The patch of target that this binder covers, as modelled, is a mixed surface: helix and strand residues with greasy and aromatic side chains, a lysine at one edge, and a loop rich in aspartate. The target is a DUF3024 domain-containing protein from Gammaproteobacteria, a domain of unknown function.

Target sequence: MTVSKLEEMSDRIELAHQRVQKDFQDINPVVGLSRKMRDIGYDVDVIMIDCHSTKRRIILLLHDDSPNTVRYQFAFLDKDPGDQYEDISHQELSEQMLYDWMVSYFSKTNL

On that surface, Met37, Ile40 and Leu61 are greasy, Tyr42 and Tyr85 are aromatic, Lys36 is positive, and Asp78, Asp80 and Asp83 make the loop acidic.

The binder is a nanobody, numbered straight along its chain rather than by an antibody scheme. It reaches out with three loops, CDR1, CDR2 and CDR3.

Starting binder: QVQLQESGGGLVQAGGSLRLSCAASGNITLGLLAGWYRQAPGKEREFVAAIDSFGTIVYADSVKGRFTISRDNAKNTVYLQMNSLKPEDTAVYYCASFLLDYWGQGTQVTVSS

Every structure here, and every call of better or worse, comes from computation; no experiment has checked them. The starting binder is the first template, and its modelled pose is too uncertain to say what its residues touch.

## Trial 1: positions 50 and 54

Two CDR2 edits: alanine 50 to serine, which adds a small polar group, and phenylalanine 54 to leucine, which keeps the grease but loses the ring. The old contacts are unknown.

If I had to sum up this pair in a word, it'd be worse, as predicted. The template stays. The mutant's pose is uncertain too, so no contact explains the result; losing the aromatic ring may contribute.

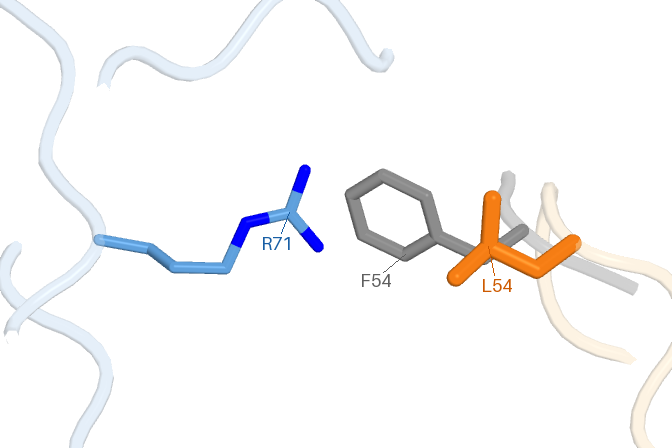
Close-up of phenylalanine 54 to leucine, with the old side chain gray, the new one orange and target residue Arg71 blue. Throughout, dashed lines are the polar contacts of just the one model drawn; some don't hold up in repeat predictions, and the text doesn't count them.

## Trial 2: positions 30 and 31

Now CDR1: leucine 30 to arginine and glycine 31 to arginine. Two long, positive side chains replace a greasy one and no side chain at all. Again, the old contacts can't be read.

Taken together, these edits may well make the mutant bind less tightly than the template, the model predicts. The template stays. The new pose is no clearer, so the reason stays open, even with an acidic loop on the target.

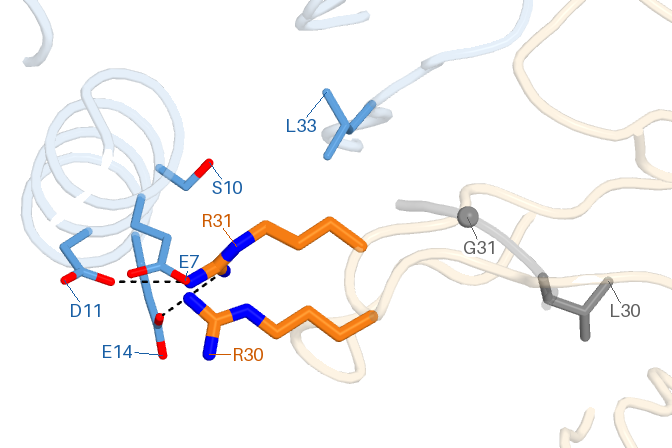
Close-up of glycine 31 to arginine and leucine 30 to arginine, the old binder laid onto the new pose, with target residues Glu7, Ser10, Asp11, Glu14 and Leu33.

## Trial 3: positions 97 and 99

In CDR3, serine 97 to tryptophan puts a large aromatic where a small polar residue was, and leucine 99 to glycine removes a side chain. What the old pair touched is unknown.

Model output for the double mutant: impaired predicted binding to the target. The template stays. No reliable contacts appear, though glycine offers no side chain to pack, which may hurt.

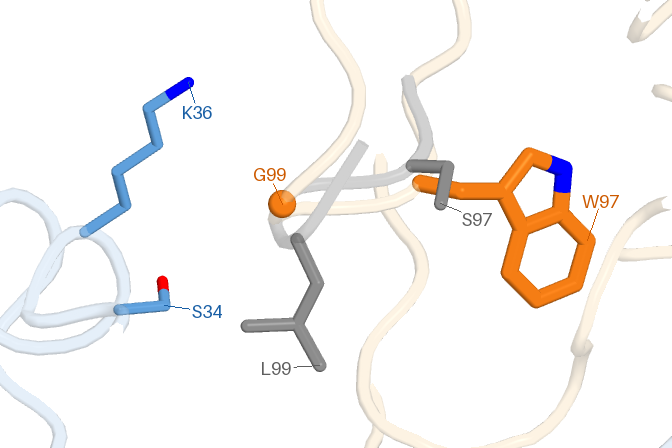
Close-up of leucine 99 to glycine and serine 97 to tryptophan, the old binder laid onto the new pose, with target residues Ser34 and Lys36.

## Trial 4: positions 29 and 32

Back to CDR1, with threonine 29 to isoleucine and leucine 32 to glutamine: one position turns greasier, the other polar. The old contacts are still unresolved.

This mutant vs. the template: weaker, by prediction. The template stays. The pose remains unclear, and the contacts can't say which edit matters.

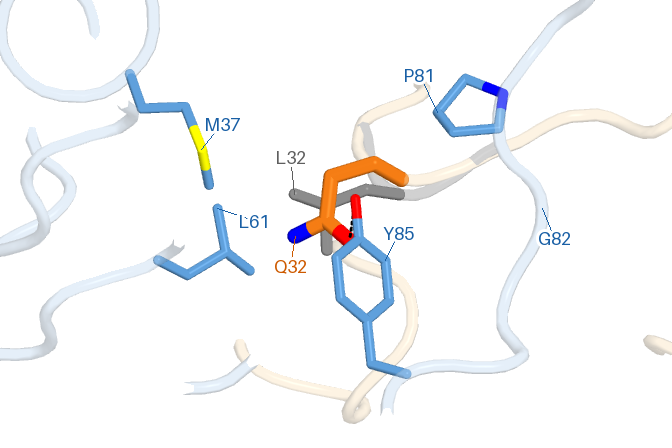
Close-up of leucine 32 to glutamine, with target residues Met37, Leu61, Pro81, Gly82 and Tyr85.

## Trial 5: positions 30 and 51

Leucine 30 in CDR1 goes to threonine, smaller and more polar. Isoleucine 51 in CDR2 goes to leucine, a near match in size and grease. Neither has a readable contact beforehand.

The mutant is a drop; it is predicted to bind the target worse. The template stays. With no trustworthy pose, the cause can't be assigned to either edit.

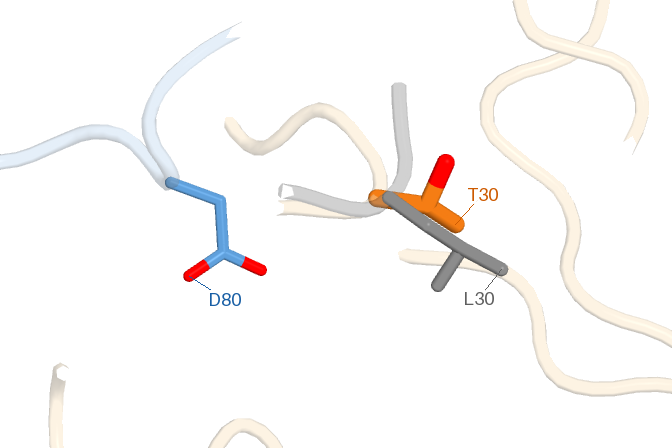
Close-up of leucine 30 to threonine, with target residue Asp80.

## Trial 6: position 99

A single edit in CDR3: leucine 99 to methionine, trading a branched greasy side chain for a longer, more flexible one. The old leucine's contacts are unknown.

If I had to sum up leucine 99 to methionine in a word, it'd be better, on the model's prediction. Methionine 99 is carried forward. It now packs against the target's Lys36, Val46 and Met48, and its length probably helps it reach them.

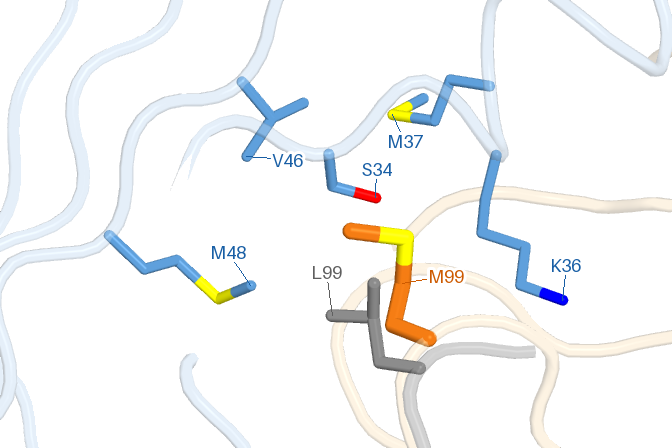
Close-up of leucine 99 to methionine, the old binder laid onto the new pose, with target residues Ser34, Lys36, Met37, Val46 and Met48.

## Trial 7: positions 52 and 53

The template now has a pose we can read. In CDR2, aspartate 52 packs against the target's Met37 and Tyr42, and its backbone hydrogen-bonds to Tyr42. Serine 53 lightly touches Gly82, Asp83 and Tyr85. The edits are aspartate 52 to leucine and serine 53 to valine, both toward grease.

Taken together, they may well make the mutant bind far less tightly than the template, according to the prediction. The template stays. The pose becomes uncertain, so the old contacts can't be counted on; the pair doesn't show which edit is to blame.

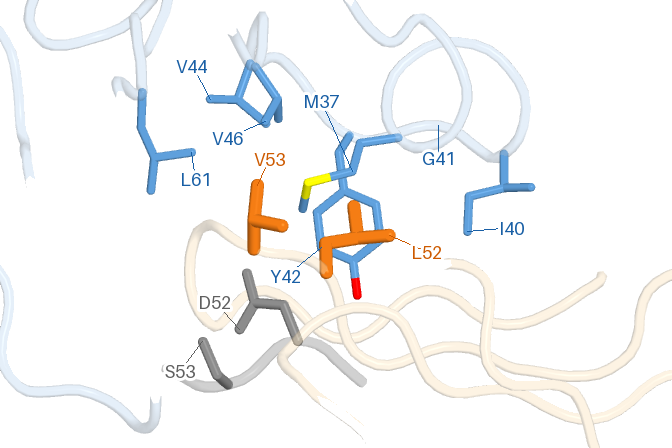
Close-up of serine 53 to valine and aspartate 52 to leucine, the mutant laid onto the earlier design's pose, with target residues Met37, Ile40, Gly41, Tyr42, Val44, Val46 and Leu61.

## Trial 8: positions 98 and 99

In CDR3, phenylalanine 98 packs on the target's Ile40, and methionine 99 on Lys36, Val46 and Met48. The edits are phenylalanine 98 to arginine and methionine 99 to alanine.

Model output for this mutant: badly impaired predicted binding. The template stays. The pose is no longer dependable. A likely reason is that a positive charge near Lys36 and a shortened side chain both suit this greasy patch poorly.

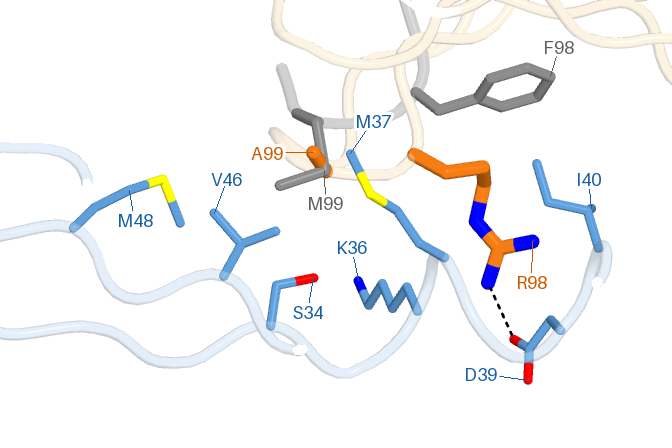
Close-up of methionine 99 to alanine and phenylalanine 98 to arginine, with target residues Ser34, Lys36, Met37, Asp39, Ile40, Val46 and Met48.

## Trial 9: positions 98 and 100

Phenylalanine 98 still packs on the target's Ile40, while its CDR3 neighbor leucine 100 only brushes Arg57. The edits are phenylalanine 98 to isoleucine and leucine 100 to valine, both greasy and both smaller.

This mutant vs. the template: stronger, as predicted. Both edits are carried forward. Isoleucine 98 lightly touches Lys36 and Ile40, valine 100 grazes Asp80, and the binder's leucine 32 stops packing on Val46. These contacts don't explain the gain.

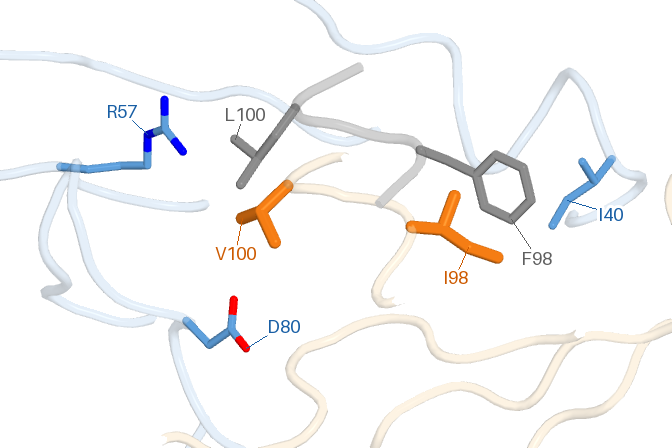
Close-up of phenylalanine 98 to isoleucine and leucine 100 to valine, with target residues Ile40, Arg57 and Asp80.

## Trial 10: positions 31 and 50

Glycine 31 in CDR1 lightly touches the target's Asp80, Pro81 and Gly82. Alanine 50 in CDR2 hydrogen-bonds to Tyr42 through its backbone. The edits are glycine 31 to asparagine and alanine 50 to phenylalanine, adding bulk at both.

The mutant is a drop; its predicted binding is far worse. The template stays. No clear pose remains, perhaps because there is little room for the added bulk.

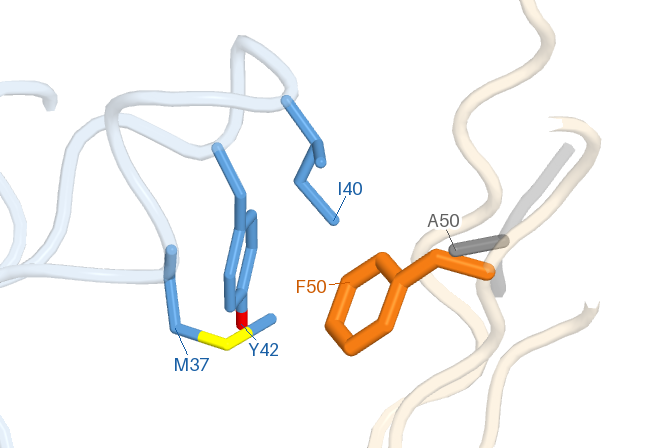
Close-up of alanine 50 to phenylalanine, with target residues Met37, Ile40 and Tyr42.

## Trial 11: positions 58 and 102

Valine 58 in CDR2 packs on the target's Gly41 and Tyr42, while tyrosine 102 in CDR3 has no lasting contact. The edits are valine 58 to asparagine and tyrosine 102 to aspartate.

If I had to sum up the pair in a word, it'd be worse, by computed comparison. The template stays. Asparagine 58 keeps only Tyr42, and aspartate 102 touches nothing steadily. Elsewhere in the binder, threonine 29 gains Asp78 and Lys79 and the backbone of leucine 30 bonds to Asp80, but leucine 32 loses Leu61 and Tyr85, and aspartate 52 loses its backbone bond to Tyr42. Lost greasy packing is the likelier cause.

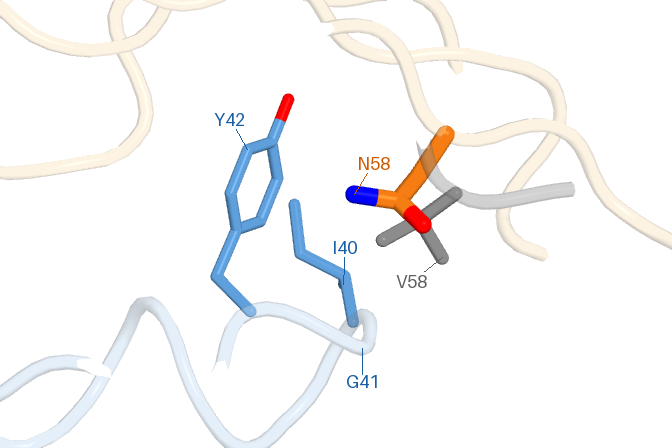
Close-up of valine 58 to asparagine, with target residues Ile40, Gly41 and Tyr42.

## Trial 12: positions 32 and 52

Leucine 32 in CDR1 packs on the target's Met37, Leu61 and Tyr85. Aspartate 52 in CDR2 packs on Tyr42 and bonds to it through its backbone. The edits are leucine 32 to glutamine and aspartate 52 to tryptophan.

Taken together, they may well leave the mutant binding much less tightly than the template, the model predicts. The template stays. The pose is lost; a polar side chain among greasy neighbors may be part of it.

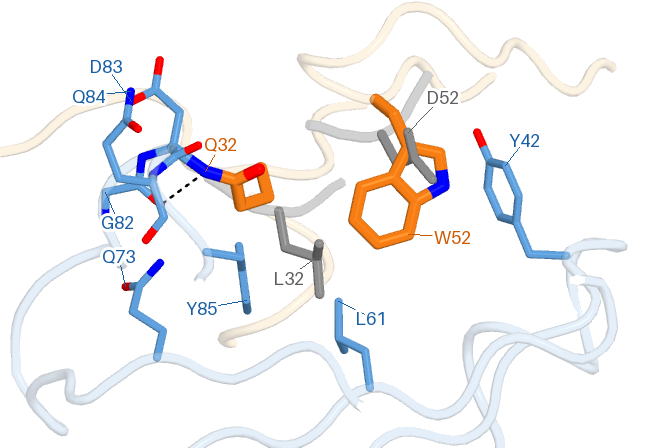
Close-up of leucine 32 to glutamine and aspartate 52 to tryptophan, with target residues Tyr42, Leu61, Gln73, Gly82, Asp83, Gln84 and Tyr85.

## Trial 13: positions 32 and 97

Leucine 32 packs on the same three target residues, and serine 97 in CDR3 just touches Asp80. The edits are leucine 32 to glutamine and serine 97 to asparagine.

Model output for this mutant: impaired predicted binding. The template stays. Glutamine 32 gains a hydrogen bond to Tyr85, but asparagine 97 has no steady contact. Threonine 29 and leucine 30 make the same gains as in trial 11, while aspartate 52 loses its bond to Tyr42 and serine 53 its packing on Asp83. One polar bond probably doesn't repay the lost greasy packing.

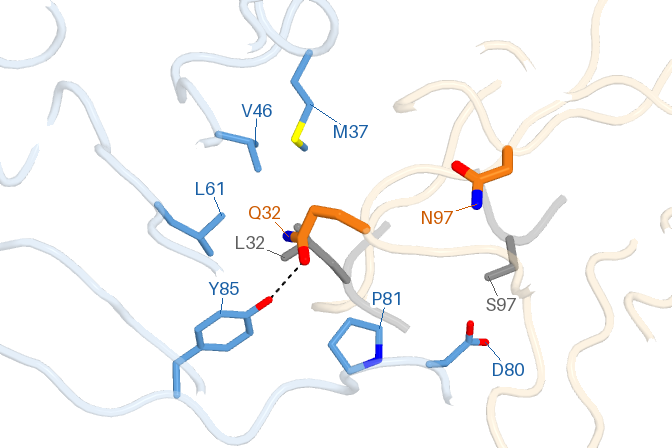
Close-up of leucine 32 to glutamine and serine 97 to asparagine, with target residues Met37, Val46, Leu61, Asp80, Pro81 and Tyr85.

## Trial 14: positions 31 and 54

Glycine 31 brushes the target's Asp80, Pro81 and Gly82. Phenylalanine 54 in CDR2 packs on Leu61, His63, Arg71 and Tyr85. The edits are glycine 31 to histidine and phenylalanine 54 to arginine.

This mutant vs. the template: far weaker, by prediction. The template stays. Yet new contacts abound: histidine 31 packs on Asp83, and arginine 54 packs on and hydrogen-bonds to His63 and forms a salt bridge with Asp65. Threonine 29 and leucine 32 gain Pro81, but leucine 32 loses Met37 and serine 53 loses Asp83. The aromatic packing given up at 54 likely outweighs the new charge pairing.

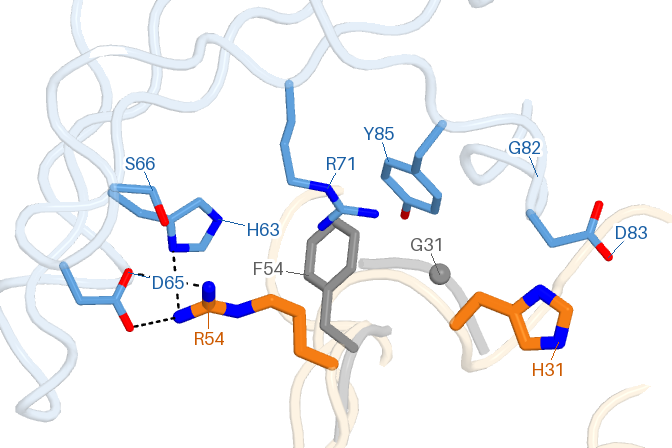
Close-up of phenylalanine 54 to arginine and glycine 31 to histidine, with target residues His63, Asp65, Ser66, Arg71, Gly82, Asp83 and Tyr85.

## Trial 15: positions 53 and 57

Both positions are in CDR2. Serine 53 packs on the target's Asp83, and isoleucine 57 barely meets Tyr42. The edits are serine 53 to valine, seen before beside leucine 52, and isoleucine 57 to threonine.

The mutant is a keeper; it is predicted to bind the target better. Both edits are carried forward. Valine 53 reaches Tyr85 as well as Asp83, and threonine 57 touches Tyr42 as lightly as before. The extra greasy contact with Tyr85 may help. It also hints that leucine 52 did much of the harm in trial 7.

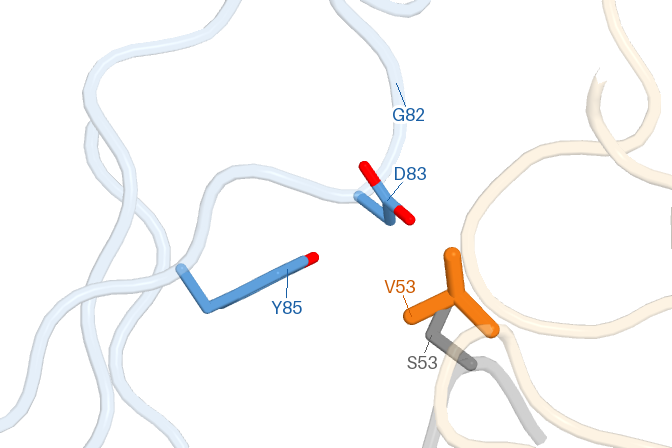
Close-up of serine 53 to valine, with target residues Gly82, Asp83 and Tyr85.

## Trial 16: position 98

A single edit in CDR3: isoleucine 98 to phenylalanine, the residue that stood here before trial 9. Isoleucine 98 hydrogen-bonds to the target's Lys36 through its backbone.

If I had to sum up isoleucine 98 to phenylalanine in a word, it'd be worse, on the model's prediction. The template stays. Phenylalanine 98 keeps the backbone bond and adds packing on Ile40, but the binder's aspartate 101 loses its salt bridge with Lys36. That lost charge pairing is a plausible cause.

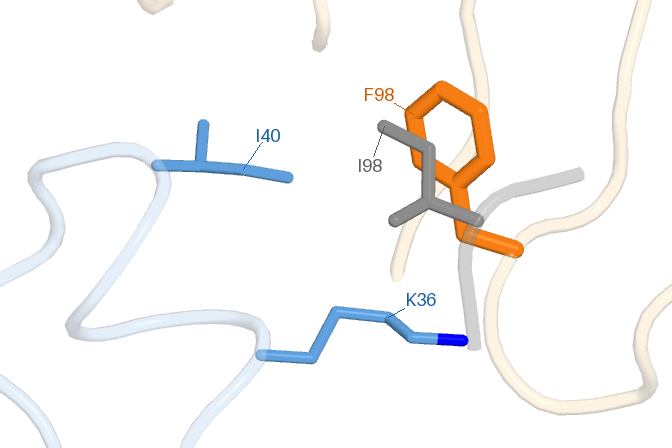
Close-up of isoleucine 98 to phenylalanine, with target residues Lys36 and Ile40.

## Trial 17: positions 30 and 53

Leucine 30 in CDR1 has no steady contact, and valine 53 in CDR2 packs on the target's Asp83 and Tyr85. The edits are leucine 30 to phenylalanine and valine 53 to threonine.

Taken together, they may well make the mutant bind more tightly than the template, as modelled. Both are carried forward. Phenylalanine 30 now grazes Asp80, and threonine 53 keeps Tyr85 but not Asp83. Elsewhere, phenylalanine 54 packs on His63 and serine 97 hydrogen-bonds to Asp80. Those two gains may matter most, but the pair can't be separated.

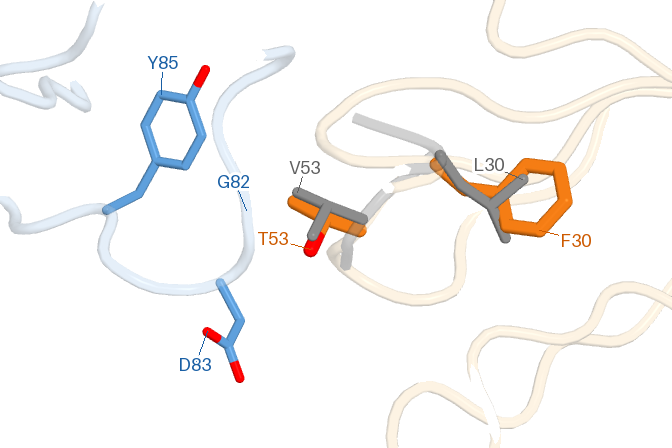
Close-up of valine 53 to threonine and leucine 30 to phenylalanine, with target residues Gly82, Asp83 and Tyr85.

## The final design

The last template is the overall best, predicted to bind far better than the start, with a confident modelled interface. It carries phenylalanine 30, threonine 53, threonine 57, isoleucine 98, methionine 99 and valine 100.

Final binder: QVQLQESGGGLVQAGGSLRLSCAASGNITFGLLAGWYRQAPGKEREFVAAIDTFGTTVYADSVKGRFTISRDNAKNTVYLQMNSLKPEDTAVYYCASIMVDYWGQGTQVTVSS

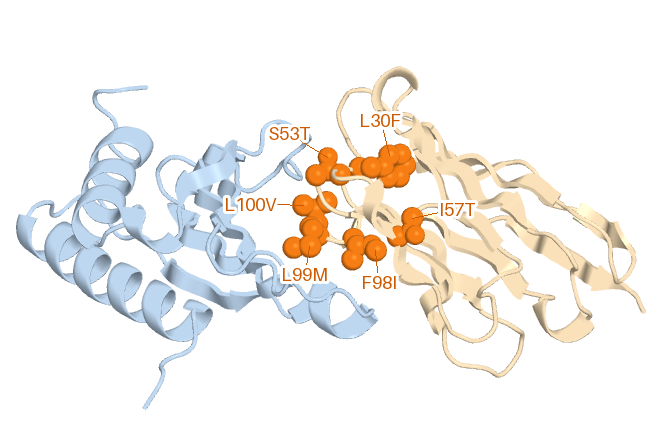
The whole final complex, target pale blue and binder pale orange, with the side chains that differ from the start as orange spheres.

## What this target wants from a binder

The predictions favor a greasy, aromatic center. Position 54 wants phenylalanine, packed among Leu61, His63, Arg71 and Tyr85; leucine and arginine both fare worse, though each came with a partner. Position 32 wants leucine, since glutamine does worse in all three pairings. Valine 58 looks worth keeping on Tyr42.

Near Lys36, methionine at 99 beats leucine on its own, and glycine and alanine fare badly in pairs. Isoleucine at 98 beats phenylalanine in a direct swap, so more packing isn't always better. Keep aspartate 101, whose negative charge pairs with Lys36.

Beside Tyr42, keep alanine 50 and aspartate 52: every replacement tried does worse, always in a pair. By the acidic loop, the predictions favor glycine at 31, a small serine at 97 to bond Asp80, and, less certainly, phenylalanine at 30 and threonine at 53.

Avoid polar swaps in the greasy center, bulk at position 50, and trading phenylalanine 54 for a salt bridge.